# Substitutions in a minibinder against a cyanobacterial DUF2267 protein

The target, a DUF2267 domain-containing protein from Cyanobacteriota: MKYDEFIKHVQTVAQMDSREDAQRATQATLETIRERIVGNEAKDLASQLPQQFSEYLRGREGEDGQPFSMEEFLQRVSAKEQVEPTVAANHVRAVFAVLQNAVTPGEFTDFKANFSDDYIDLFATGSNLGASAAS

The starting minibinder, 68 residues long: QPLTSKELFDIALEVAEEFDPELAEKVKAKFKGAKNLSWFAILIMFADKHGTEEGDKFYRAVEKRKAQ

Predicted starting complex, target first:
């Protein structure tokens, strides 16, 4: 998937008014992914994305990442975009949905495996009612 | 002393009951027995149903409740 297609899909999925907003949302989300996941896995993800996104994902090779919660993830995106956390959540879900279509199924599975169970609703495009019910 | 994830979740659930009792019942059912709780999951469900403007009002109501 090329850069312009990626940004256009993010804008469509998030129902955003401007391309600039979709670019900011994409940058903020990818930079927060870089902070959160294993640095070599961020490099692998970047290898399947437009070259323009390498500056958002690369540079942490050999680092383990910070294992912060979904709340902290959304707070970081919210701060980078300068939007409310509810808006940031909508944008992050849009970027994750576009990532799923932009990379191989194997790469997306590896990407998703970096995250703890509290992130499940950032990956859902439909209902997962009762999916986490168990003890 | 910071609030735990469960305490934050329970606070947000109380606020959700005030805003939309039907949604609050769906939240209880979805997260019954869950080991990892995040009140932002409630925020996401609320914003999906009511839109981001109402989601922002819900977010602020929870933040105010946390400060009590």
């Amino acid at each position: 998937m090329k850069y312009d297609e990626f940004i256009k899909h993010v804008q469509t999925v998030a129902q955003m008014d401007s391309r600039e907003d979709a670019q900011r949302a994409t940058q903020a989300t990818l930079e927060t992914i870089r902070e959160r996941i294993v640095g070599n896995e961020a490099k692998d993800l970047a290898s399947q994305l437009p070259q323009q996104f390498s500056e958002y994902l690369r540079g942490r090779e050999g680092e383990d990442g910070q294992p912060f919660s979904m709340e902290e993830f959304l707070q970081r995106v919210s701060a980078k975009e300068q939007v409310e956390p509810t808006v940031a959540a909508n944008h992050v879900r849009a970027v994750f949905a576009v990532l799923q279509n932009a990379v191989t199924p194997g790469e997306f599975t590896d990407f998703k495996a970096n995250f703890s169970d509290d992130y499940i609703d950032l990956f859902a495009t439909g209902s997962n009612l009762g999916a986490s019910a168990a003890s | 002393q910071p609030l735990t994830s469960k305490e934050l979740f329970d606070i947000a659930l109380e606020v959700a009951e005030e805003f939309d009792p039907e949604l609050a019942e769906k939240v209880k059912a979805k997260f019954k027995g869950a080991k990892n709780l995040s009140w932002f999951a409630i925020l996401i469900m609320f914003a999906d149903k009511h839109g981001t403007e109402e989601g922002d009002k819900f977010y602020r109501a929870v933040e105010k409740r946390k400060a009590q």

The site on the target was largely helical. Its nonpolar residues, including Met70, Leu74 and Pro85, were accompanied by Thr86, Arg93 and several acids: Glu71, Glu84, Asp117, Asp118 and Asp121. The binder met this surface mainly through helices 3 and 4.

All structures and binding changes described here were computed, not observed in experiments. Each round compared a variant with the best design so far, the incumbent.

## Round 1: Ser38Asp

Ser38, in a binder loop, only grazed target Met70, Glu71 and Asp118. With aspartate there, the variant scored far above the start and became the incumbent. Asp38 lay against Met70 and Glu71 and hydrogen-bonded to their backbone. These residues begin a helix, where exposed amide groups suit a carboxylate, and this probably outweighed repulsion from Glu71 and Asp118.

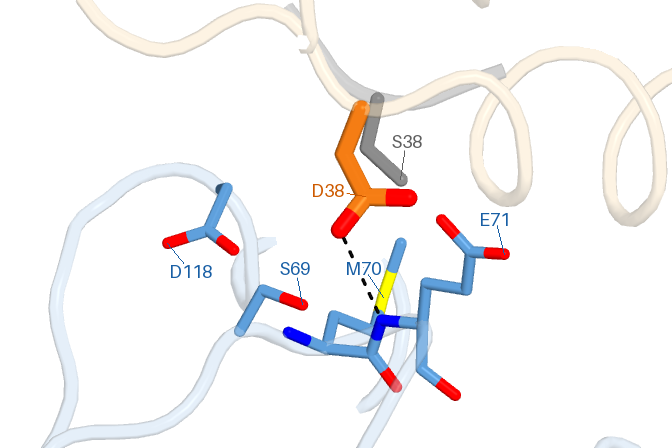
Ser38Asp (old side chain gray, new orange) with target Ser69, Met70, Glu71 and Asp118 (blue). Throughout, dashed lines are the polar contacts of just the one model drawn; the discussion ignores those that don't recur across predictions.

## Round 2: Asp38Pro

Proline replaced the aspartate bonded to the backbone of target Met70 and Glu71. Computed binding went down sharply, so Asp38 stayed. Pro38 touched only Asp118, and its side chain's inability to accept hydrogen bonds was the likely cost.

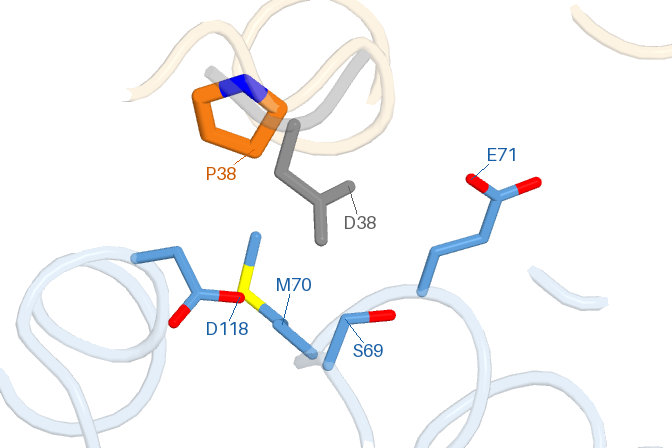
Asp38Pro with target Ser69, Met70, Glu71 and Asp118.

## Round 3: Asp38Lys

The same backbone-bonding aspartate became lysine. This was predicted to impair binding severely and was dropped. The variant could not be placed reliably. Although lysine complements the nearby acids in charge, it presumably could not stand in as a hydrogen-bond acceptor.

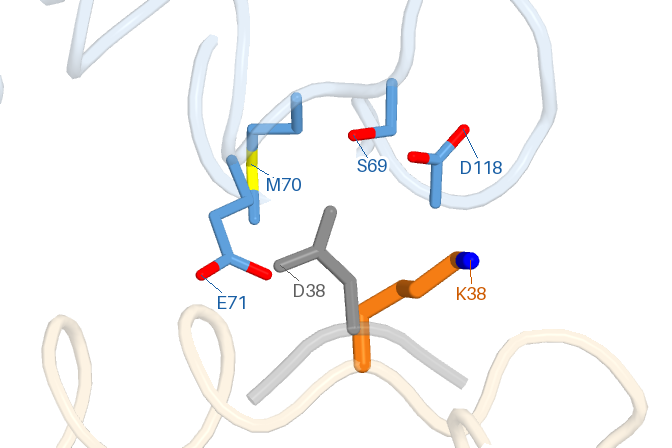
Asp38Lys with target Ser69, Met70, Glu71 and Asp118.

## Round 4: Thr52Ile

Thr52, on binder helix 4, brushed target Thr86. Its isoleucine variant scored far below the incumbent and was discarded. No dependable pose emerged, and so light an original contact did not explain the loss.

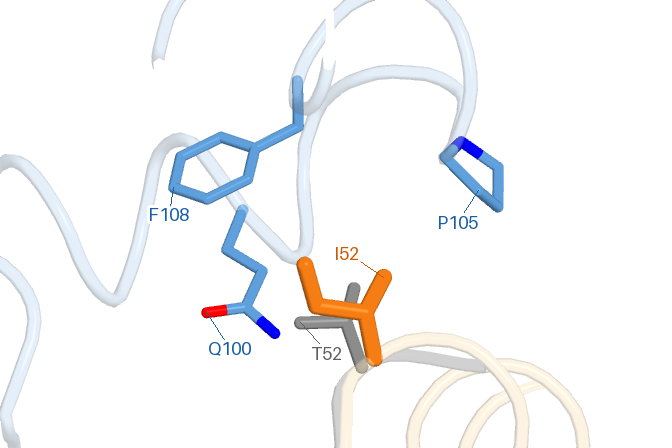
Thr52Ile, with the incumbent laid onto the variant's pose, near target Gln100, Pro105 and Phe108.

## Round 5: Leu8Lys

On binder helix 1, lysine replaced a leucine that scarcely reached target Glu71. Computed binding went up, and the substitution was kept. Lys8 formed a salt bridge with Glu71, suggesting that a long, positive side chain suited this acid better than a hydrocarbon did.

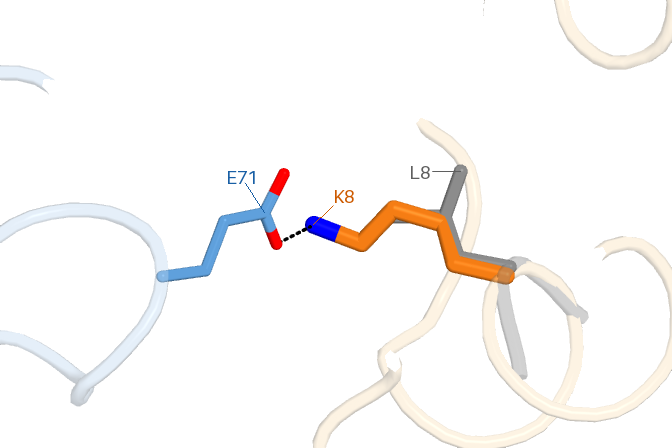
Leu8Lys with target Glu71.

## Round 6: Phe40Glu

Phe40, on binder helix 3, nestled among target Glu71, Leu74, Gln75 and Pro85. Glutamate in its place was predicted to impair binding greatly, so Phe40 remained. The variant's position was uncertain. It had probably both lost nonpolar packing and brought an unwelcome charge toward Glu71.

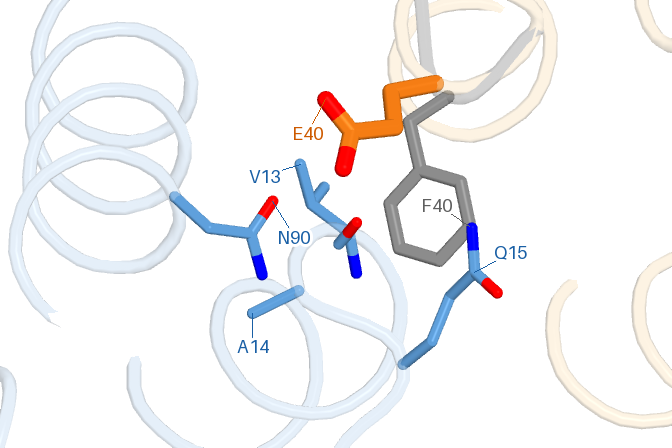
Phe40Glu, with the incumbent laid onto the variant's pose, near target Val13, Ala14, Gln15 and Asn90.

## Round 7: Asp56Lys

Asp56, on binder helix 4, hydrogen-bonded to target Thr86 and rested against the like-charged Glu84. The lysine variant scored far below the incumbent and was set aside. It adopted a different pose, with Lys56 touching target Thr12 and Gln15, bonding to the Met16 backbone and pairing with Asp17. Lysine may have been too long to preserve the Thr86 bond.

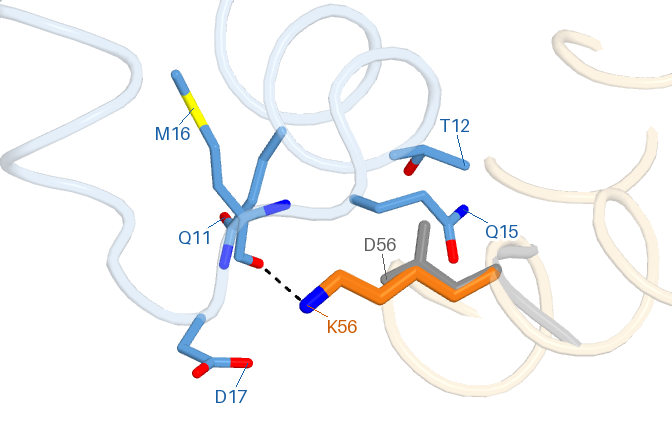
Asp56Lys, with the incumbent laid onto the variant's pose, near target Thr12, Gln15, Met16 and Asp17.

## Round 8: Arg60Tyr

Tyrosine replaced Arg60, a helix 4 residue in marginal contact with target Glu84. Computed binding went down steeply, and arginine was retained. Tyr60 leaned on Glu84 and hydrogen-bonded to it, so the new contacts offered no explanation. Losing a positive charge near that acid may have mattered.

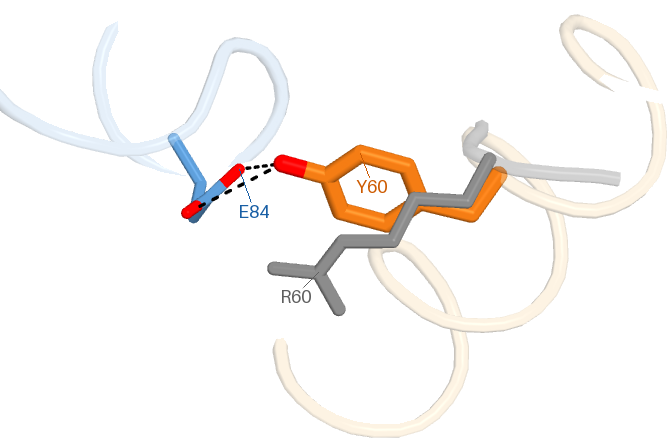
Arg60Tyr with target Glu84.

## Round 9: Lys8His + Asp38Ser

This round replaced both Lys8, which paired with target Glu71, and Asp38, which bonded to the backbone of Met70 and Glu71. The variant scored far below the incumbent and was dropped. It had no trustworthy pose. Round 1 suggested that the return to serine contributed, but the effect of histidine could not be separated.

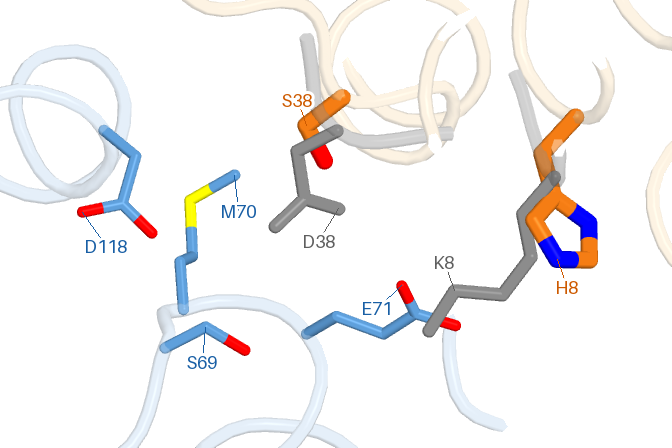
Lys8His + Asp38Ser with target Ser69, Met70, Glu71 and Asp118.

## Round 10: Asp38Lys

Asp38, still bonded to the target backbone, was again changed to lysine, now with Lys8 present. Computed binding went down heavily once more, and Asp38 stayed. The pose was again unresolved, suggesting that the Lys8 salt bridge could not make up for the backbone bonds.

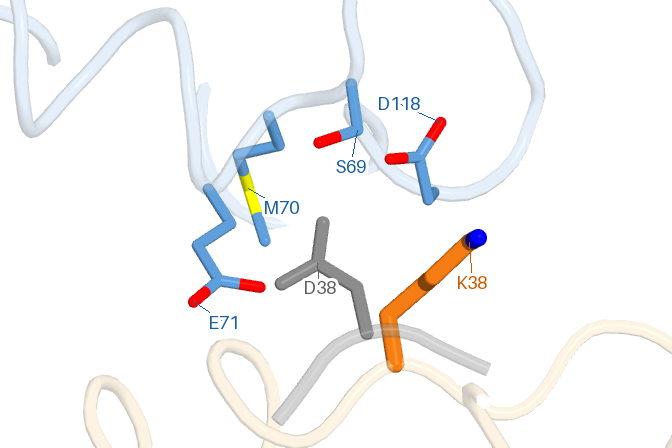
Asp38Lys with target Ser69, Met70, Glu71 and Asp118.

## Round 11: Thr52Tyr

By now binder Thr52 rested against target Thr86 and Val87. The tyrosine variant scored about level with the incumbent and was not adopted. Tyr52 kept both contacts and hydrogen-bonded to Asn90, while binder Ile44 and Ala47 reached target Ala89 and Thr86, respectively. There was evidently room for bulk, and the hydroxyl shared by threonine and tyrosine may have been what isoleucine lacked.

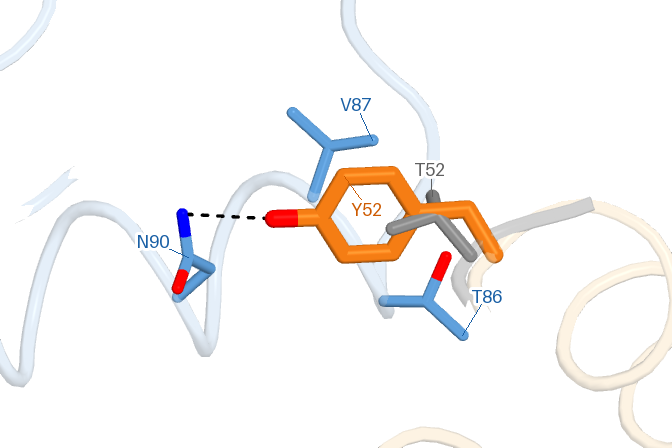
Thr52Tyr with target Thr86, Val87 and Asn90.

## Round 12: Asp38Glu

Glutamate added one methylene to the binder acid holding the backbone of target Met70 and Glu71. It was predicted to impair binding strongly and was rejected. Glu38 kept the backbone bond only to Glu71, and binder Phe40 lost contact with target Gln75. Apparently the carboxylate's reach mattered as well as its charge.

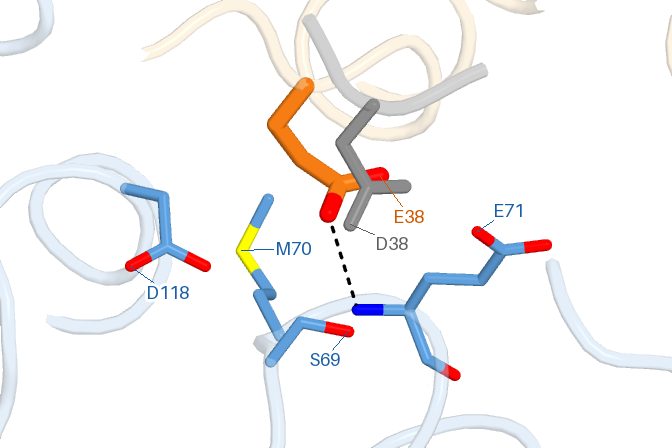
Asp38Glu with target Ser69, Met70, Glu71 and Asp118.

## Round 13: Ile44Trp

Ile44, on binder helix 3, sat against target Met70 and Asp121. With tryptophan there, computed binding went far down, and the incumbent stood. No convincing pose was found, perhaps because the rigid indole was too large for the space.

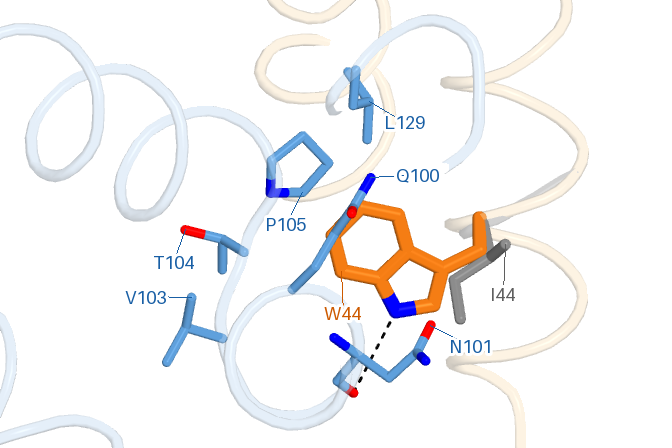
Ile44Trp, with the incumbent laid onto the variant's pose, near target Gln100, Val103, Pro105 and Leu129.

## Round 14: Lys66Met

Lys66, late in binder helix 4, only skimmed target Glu71. Methionine left computed binding essentially unchanged, so lysine stayed. Met66 made no persistent target contact, as might be expected at the edge of an interface.

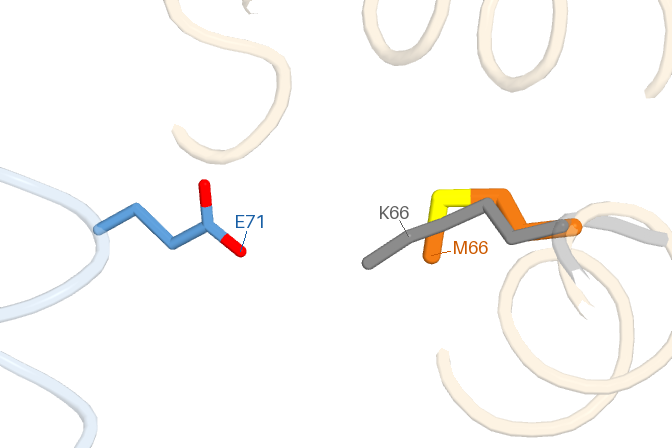
Lys66Met with target Glu71.

## Round 15: Lys30Arg + Asp56Thr

Lys30, on binder helix 2, formed a salt bridge with target Asp121, while binder Asp56 bonded to Thr86 beside Glu84. The two substitutions together were predicted to improve binding, and both entered the incumbent. Arg30 preserved the salt bridge, and Thr56 kept the Thr86 bond and Glu84 contact without a negative charge. Relief of repulsion was a plausible cause, though neither substitution was tested alone.

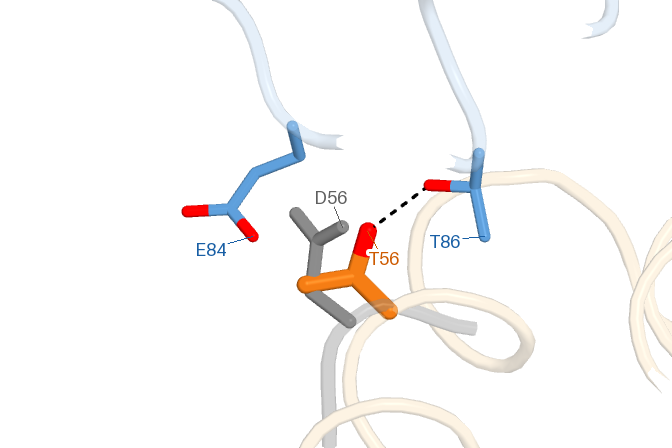
Asp56Thr with target Glu84 and Thr86.

## Round 16: Ile44Met + Asp48Glu

Two helix 3 side chains were lengthened: Ile44, against target Met70 and Asp121, and Asp48, paired with target Arg93. The variant scored below the incumbent and was not kept. Glu48 retained the salt bridge, Met44 additionally reached Arg93 and Leu122, and binder Asn36 bonded to target Asp118. These contacts neither explained the decline nor singled out either substitution.

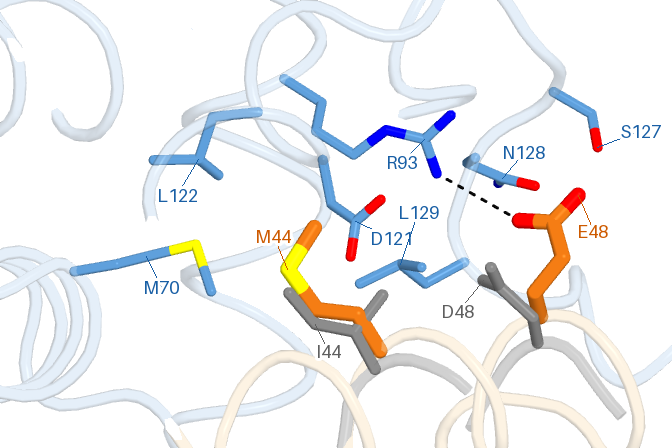
Ile44Met + Asp48Glu with target Met70, Arg93, Asp121 and Leu122.

## Round 17: Ala41Met + Ile44Tyr

Binder Ala41 and Ile44 both met target Met70 and Asp121, the alanine only faintly. Enlarging both was predicted to impair binding severely, and the incumbent remained. Met41 touched target Asp118, while Tyr44 spread its contacts and bonded to the Ala89 backbone. The pose shifted, however, parting Phe40 from target Gln75 and costing Leu43 its contact and Thr56 its hydrogen bond with target Thr86. The added bulk probably levered the binder out of position.

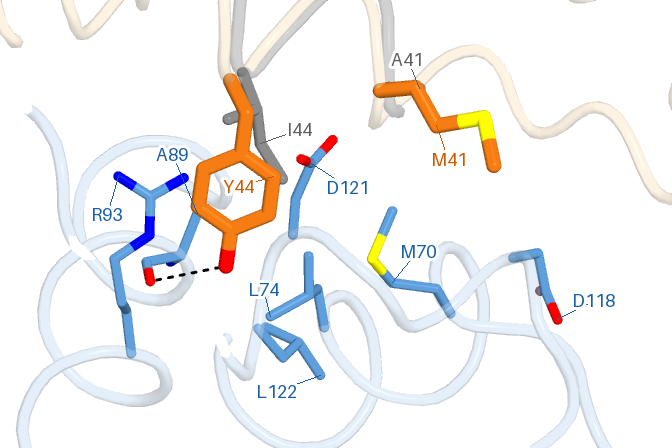
Ala41Met + Ile44Tyr with target Met70, Leu74, Ala89, Arg93, Asp118, Asp121 and Leu122.

## Leu8Lys + Lys30Arg + Ser38Asp + Asp56Thr

The best design overall came from round 15 and scored far above the start, with a confidently predicted interface.

Its sequence: QPLTSKEKFDIALEVAEEFDPELAEKVKARFKGAKNLDWFAILIMFADKHGTEEGTKFYRAVEKRKAQ

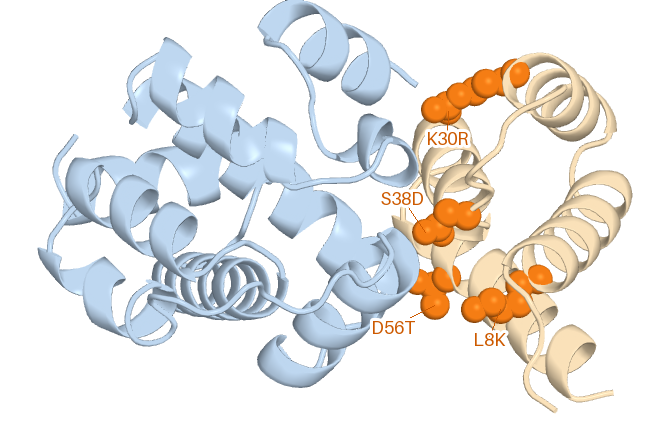
The final complex, with the target pale blue, the binder pale orange and side chains that differ from the start as orange spheres.

## What the target wanted from a binder

Most clearly, the predictions favored aspartate at binder position 38, bonded to the backbone of target Met70 and Glu71. Serine, proline, lysine and even glutamate scored far below it. On helix 3 they favored phenylalanine at 40 and a compact hydrophobic residue, isoleucine, at 44. Trp39, Leu43 and Tyr59 also contacted the target but were never varied.

Around this core, the best model matched charges locally: binder Lys8, Arg30, Arg60 and Asp48 paired with target Glu71, Asp121, Glu84 and Arg93, respectively. Near target Thr86, the predictions favored a hydroxyl-bearing residue at binder position 52 and a short hydrogen-bonding one at 56. They argued against glutamate at 40, large aromatics at 44, isoleucine at 52, lysine at 56 and tyrosine at 60, and against assuming that more contacts make a better design.